# A helical minibinder against a DUF2294 protein

The target is a DUF2294 domain-containing protein from Solirubrobacterales.

Target sequence: MRSAISQAIVRIHAEYYGKGATQAKTYVWDNLVVTVLRDVLTVAERTLIEVDRADTVRDVRAKFQFSLEPTFRAAVERLTGRRVHSFMSQVDPGNGCGVEVFVLEPLAQGNDDDGPAAA

Starting binder: GAAAARQAVLEDILKLLIEYFDIFVELVEDAREEGDEESAKKAKKAAKQIMKQFMKILGLRPEGGYPVKKIFEFFEDKIRRFYEIEKKREAA

This is the structural model for those sequences.
Amino acid sequence: MRSAISQAIVRIHAEYYGKGATQAKTYVWDNLVVTVLRDVLTVAERTLIEVDRADTVRDVRAKFQFSLEPTFRAAVERLTGRRVHSFMSQVDPGNGCGVEVFVLEPLAQGNDDDGPAAA
Amino acid sequence: GAAAARQAVLEDILKLLIEYFDIFVELVEDAREEGDEESAKKAKKAAKQIMKQFMKILGLRPEGGYPVKKIFEFFEDKIRRFYEIEKKREAA
């Protein structure tokens, strides 16, 4: 499940941003799913950083994330069998890292799985 | 259903790529006003890559562009104007 989520997220990046990540790791605990991606920046985004426009990279990524939210949600819901309540996405242009955060609907049973779990 | 939802995402991404192209065209112009031809060349290369991504997303459409016809025509006009500016510079 964690590996499948990582692969699906990398595939969405490759298809829509034009570049996937070289590393992706998914963590799951309770109703929280987090995928951390490395090396996510396109050549165009690296060009913006070289000319001191890293804020533009964040702004454009935010617009892409808004448009891709249904696509990200659908992938995680399919792979977890659980509904996504909230989705958050961010890029760190200075380090070429990205994060996708999914807050799932809580389970009816109250048992918590608080520890981080690596994919 | 799912095909309609996917089509809507593709249309949004095409619009964003047009906005992105505009940013790089402006960056080419700014760099050239400052006499920074190396930055202009890098920004031009990035603009070409945005065009390639646009064509890739356009090719993912199920029926060949009717839902995105207005977006394509608008972006085609921007590409044509950019190319004509570059052609005149090469000819001079």

The 92-residue binder meets the target with two helices. Along helix 1, I13, L16, Y20 and F24 lie against a largely nonpolar strip running from target F64 through V60 to L48 and A44, while R6 and E19 form salt bridges with target E15 and K63. Helix 2 rests on target V43 and A44 and reaches the region around target Y16.

All structures and binding effects here are computed, not measured. Each step makes substitutions in the template, the best design so far.

## Around target A44 and T47

If F24M/A46H is made, binding is likely to be poorer. Binder F24 originally lies against target A44, T47 and L48, with binder A46 also touching A44. The variant has no reliable pose; losing the ring or crowding in a histidine could each be responsible.

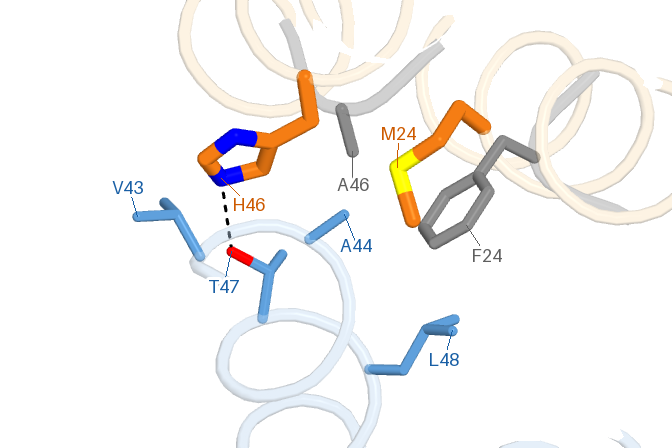
F24M/A46H near target V43, A44, T47 and L48, with old side chains in gray, new ones in orange and target residues in blue. Throughout, dashed lines are the polar contacts of just the one model drawn; some don't hold up in repeat predictions, and the text doesn't count them.

K42T/A43Q is a predicted loss for binding. Binder K42 has a salt bridge to target E50 that threonine cannot keep, while binder A43 only grazes target T47. The lost charge is a plausible cause, but the variant's placement is uncertain.

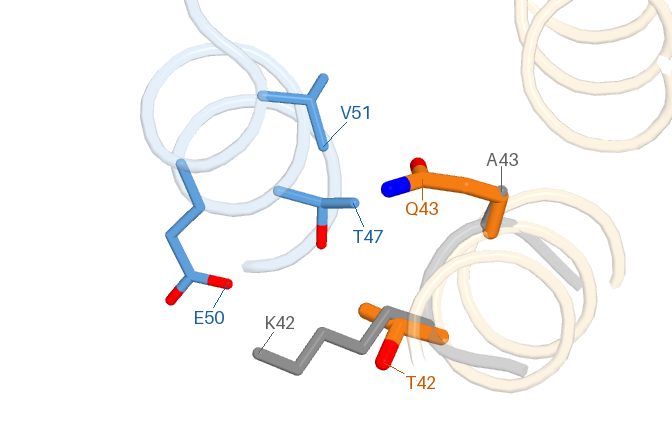
K42T/A43Q laid onto the earlier design's pose, near target T47, E50 and V51.

## The K63–F64 patch and the V43 edge

The L16N form is predicted to perform on a par with the template, which stays unchanged. Like leucine, asparagine rests on target K63 and F64, and it adds a hydrogen bond to the K63 backbone. A polar group of similar size seems acceptable here.

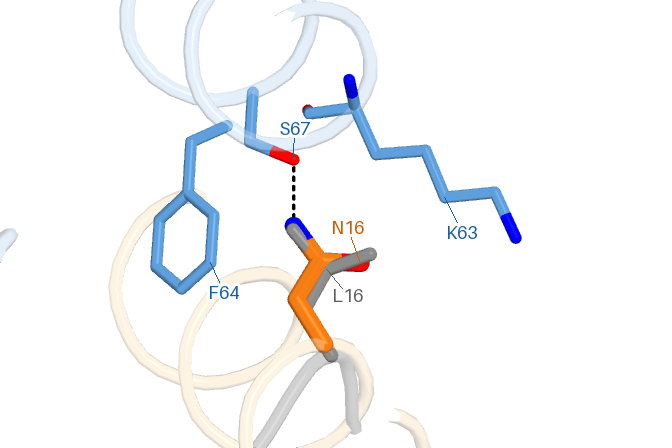
L16N beside target K63, F64 and S67.

Adding K45A/Q49E should make binding tighter, and this becomes the template. Binder position 45 has no lasting target contact either way. Where binder Q49 touches target V43, glutamate also reaches A44 and hydrogen-bonds to its backbone. Backbone NH groups near a helix start suit a carboxylate, which may explain the gain, though neither substitution is tested alone.

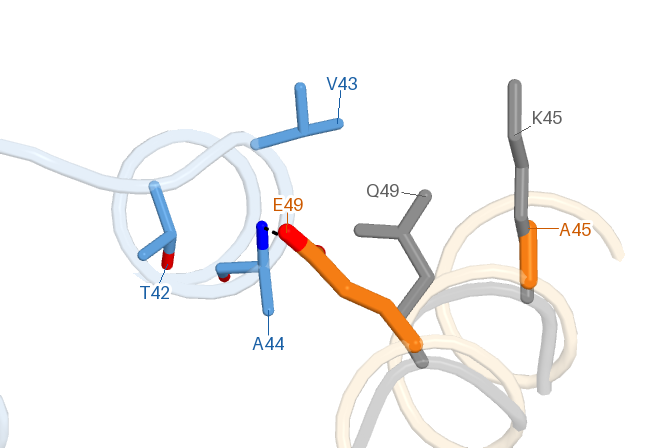
Q49E and K45A, with target T42, V43 and A44.

Next we model L16A, and it appears to impair binding. Alanine still touches target F64 but loses K63, and binder Y20 loses its own contact with F64. Since asparagine is tolerated, reach probably matters more here than hydrophobicity.

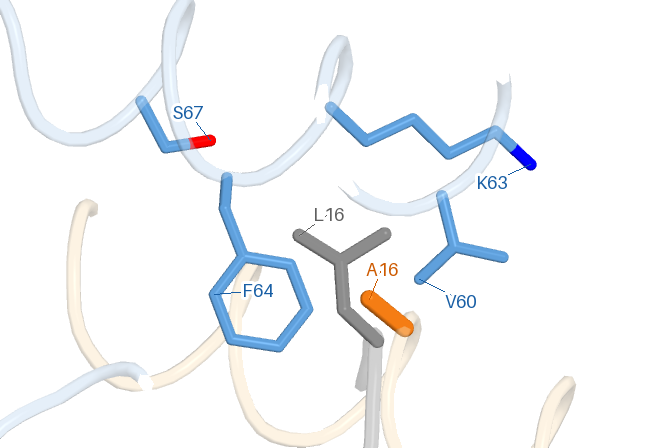
L16A near target V60, K63, F64 and S67.

## Across both binder helices

With L16E/E19D/Y20N/I57E, binding is likely to be much poorer. In the template, binder Y20 hydrogen-bonds to target E45 and nestles against L48, V60 and F64. Binder L16 and E19 engage target K63, and binder I57 touches target Y16. No credible pose emerges, perhaps because so much nonpolar surface turns polar at once.

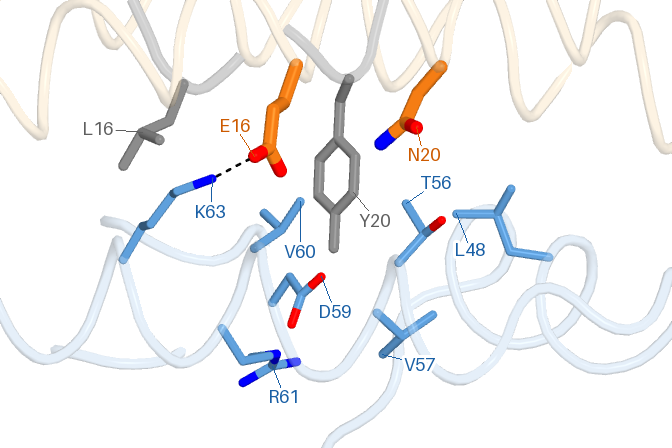
The Y20N and L16E substitutions, with target L48, V57, V60 and K63.

L27V/A46G/I50V/Q53N is a predicted gain and becomes the template. All four side chains shrink. Binder V27 settles onto target V51 and R53, which leucine only brushes. Binder G46 and V50 ease off target A44, and binder N53 gives up glutamine's hydrogen bonds to the backbone of target E15 and Y16.

Elsewhere, binder V9 and I13 gain target Y16 and binder L16 gains target V60, while binder E49 and K56 lose backbone hydrogen bonds. A trimmer helix 2 may let helix 1 sit more snugly, though no single substitution can take the credit.

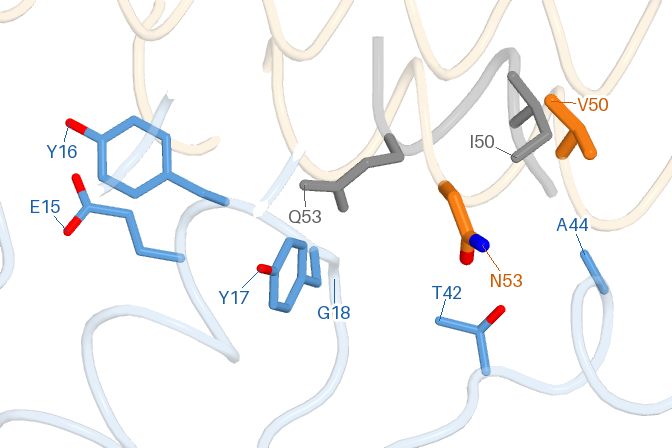
The Q53N and I50V substitutions, with target E15, Y16, Y17, T42 and A44.

## The middle of helix 1

The E19L/F24L/E26L/E49T form is expected to perform far worse than the template. It removes the salt bridges from binder E19 and E26 to target K63 and R53, the ring at binder 24, and the glutamate touching target V43 and A44. Without a dependable pose, these losses cannot be separated.

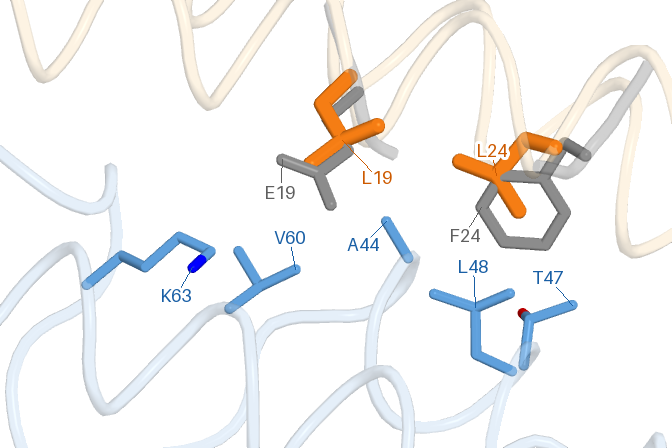
The F24L and E19L substitutions, with target A44, T47, L48, V60 and K63.

Adding A8K/L16A/Y20E/S39M should make binding weaker. Binder K8, like the alanine it replaces, stays clear of the target, while binder M39 turns a glancing touch on target V51 into real packing. Binder A16 loses target V60. Binder E20 keeps V60 but drops most of tyrosine's packing and puts a negative charge beside target E45, its former hydrogen-bond partner. Repulsion probably contributes, although L16A is already unfavorable alone.

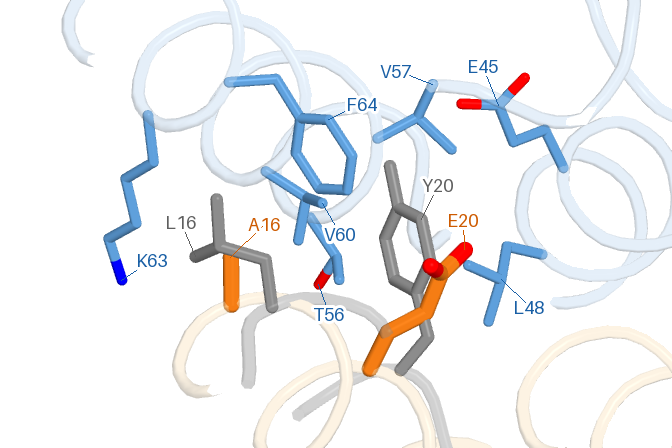
The Y20E and L16A substitutions, with target E45, L48, V60, K63 and F64.

Modeled alone, F24Y appears to impair binding severely. Phenylalanine fits against target A44, T47 and L48, yet one added hydroxyl leaves no trustworthy pose. The site may lack room for that group, or a partner to bond with it.

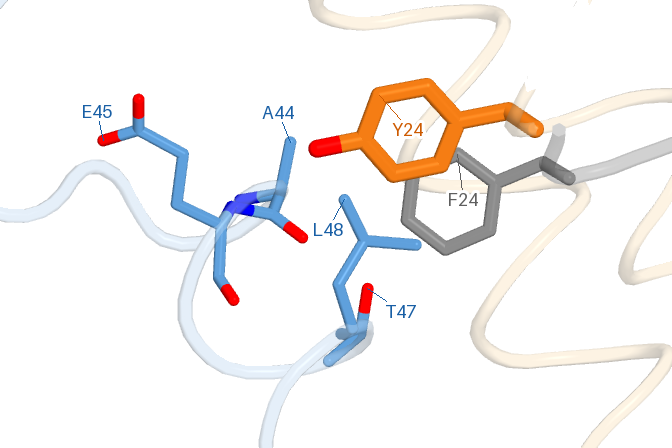
F24Y beside target A44, E45, T47 and L48.

If Y20W is made, binding is likely to be far poorer. Tyrosine combines packing on target L48, V60 and F64 with a hydrogen bond to target E45. The tryptophan variant cannot be placed reliably; its larger ring presumably fails to reproduce that geometry.

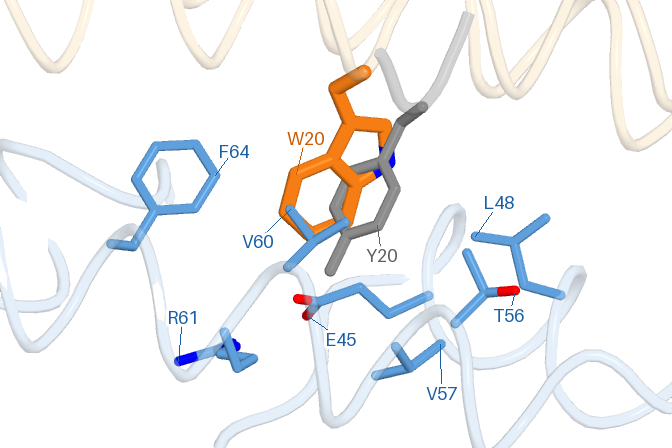
Y20W among target E45, L48, V60 and F64.

## The A44–L48 surface and the Y16 end

F24L/A40I/G46A/F74D is a predicted loss. Binder L24 keeps target L48 but lets go of A44 and T47, which binder A46 now touches more firmly than glycine does. Binder positions 40 and 74 remain off the interface, and binder V9 and I13 lose target Y16. Leucine seems to cover too little, though the other substitutions may also shift the helices.

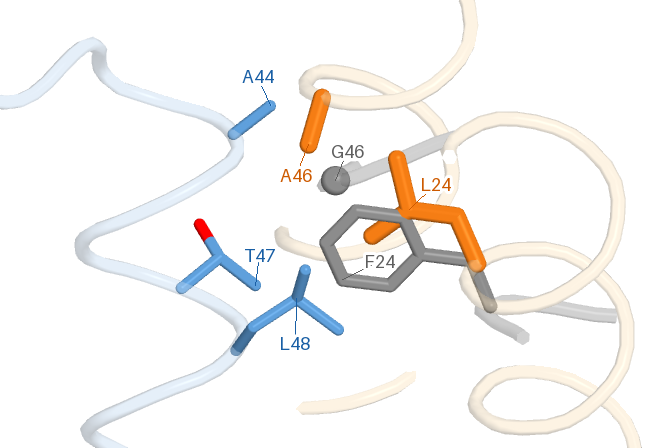
The F24L and G46A substitutions, with target A44, T47 and L48.

The F24P form is predicted to perform far worse than the template, and no convincing pose remains. Proline removes the ring lying on target A44, T47 and L48, and probably distorts helix 1 too, since it lacks a backbone NH.

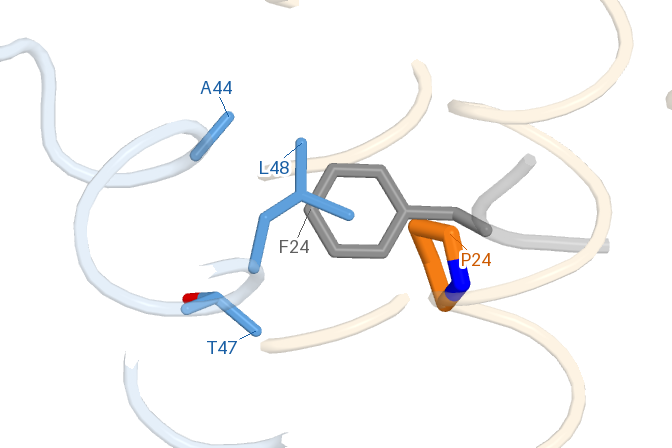
F24P near target A44, T47 and L48.

Adding V9A/G46L should make binding much weaker. Binder V9 sits against target Y16 and L68, while binder G46 just skims target A44 and T47. The pose becomes unreliable, possibly because alanine leaves a gap at one end while leucine crowds the other.

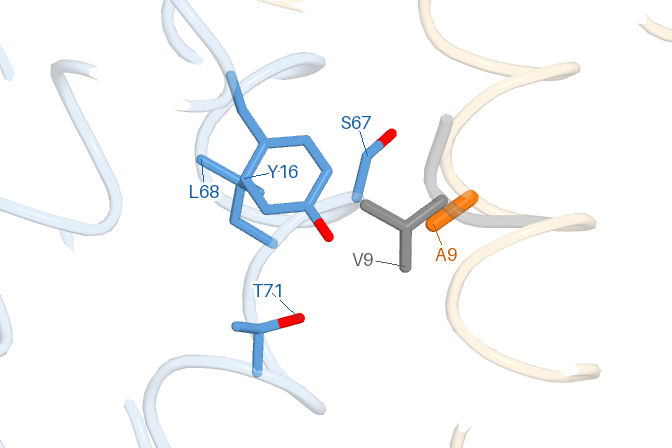
V9A laid onto the earlier design's pose, with target Y16, S67, L68 and T71.

Here we model F24A/R61K, which appears to impair binding greatly and gives no clear pose. Alanine strips away the ring covering target A44, T47 and L48. Lysine keeps the charge of binder R61, a loop residue paired with target E15, so the missing ring is the likelier cause.

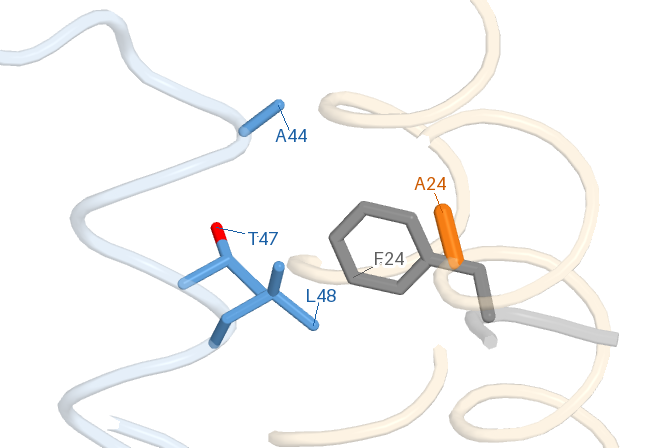
F24A beside target A44, T47 and L48.

## From target R53 to F64

If I23E is made, binding is likely to be better, and this becomes the template. Isoleucine touches only target T56. Glutamate lies along target L48, R53 and T56, forms a salt bridge with R53 and hydrogen-bonds to T56. Binder E26 loses its own bridge to R53, and binder E19 loses target V60, but the exchange seems worthwhile: glutamate offers a nonpolar stem and a charged tip where the target has partners for both.

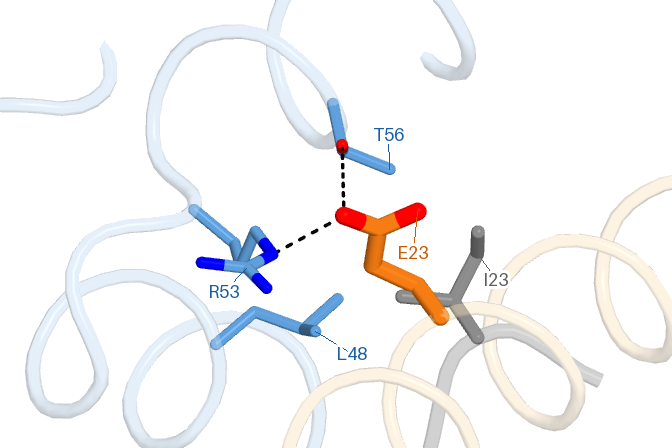
I23E with target L48, R53 and T56.

I13L/L16I/E19R/N53Q is a predicted loss. Binder L13 keeps target F64 and adds Y16 and Y17, while binder I16 trades target K63 for V60. Binder Q53 gains a hydrogen bond to the backbone of target Y17. Binder R19, however, gives up the salt bridge to target K63, and binder D12 loses target S67. The charge reversal may outweigh the new contacts, but it is not tested alone.

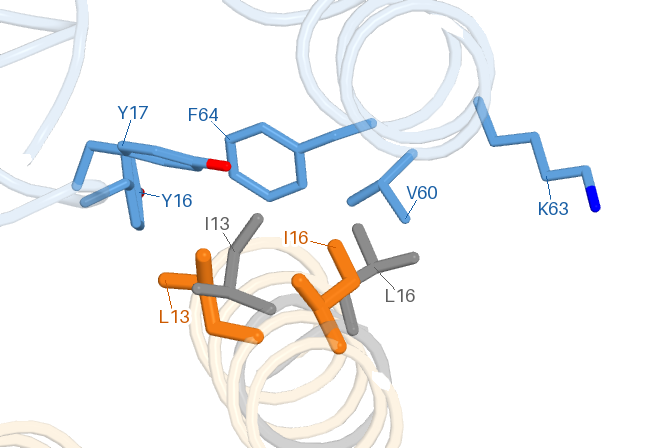
The L16I and I13L substitutions, with target Y16, Y17, V60, K63 and F64.

## What this target wants

The best design carries I23E/L27V/K45A/A46G/Q49E/I50V/Q53N and is predicted to bind far better than the start, with a confidently modeled interface.

Final binder: GAAAARQAVLEDILKLLIEYFDEFVEVVEDAREEGDEESAKKAKAGAKEVMKNFMKILGLRPEGGYPVKKIFEFFEDKIRRFYEIEKKREAA

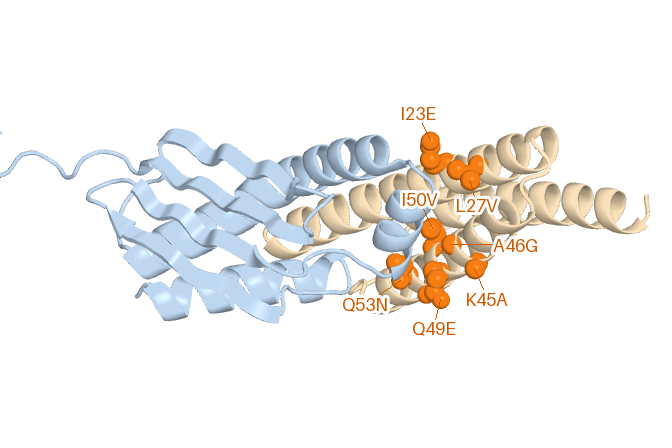
The final complex, with the target in pale blue, the binder in pale orange and side chains that differ from the start as orange spheres.

The predictions favor an interface carried by helix 1. Binder 20 needs tyrosine, packing on target L48 and V60 while bonding to E45, and binder 24 needs phenylalanine against target A44, T47 and L48. Every variant replacing either fares worse. Binder V9 and I13 supply nonpolar contacts with target Y16, L68 and F64, and binder 16 prefers a medium-sized side chain, leucine or asparagine, over alanine.

Around that core, the models favor complementary charges: glutamate at binder 23 for target R53 and T56, glutamate at binder 19 for target K63, and arginine at binder 6 for target E15. Small residues at binder 27, 46, 50 and 53 are favored as a group, as is glutamate at 49 together with alanine at 45.

The predictions argue most clearly against enlarging the rings at binder 20 and 24 or putting proline at 24. Combined substitutions also suggest avoiding bulk at binder 46, a negative charge at 20 and a positive charge at 19.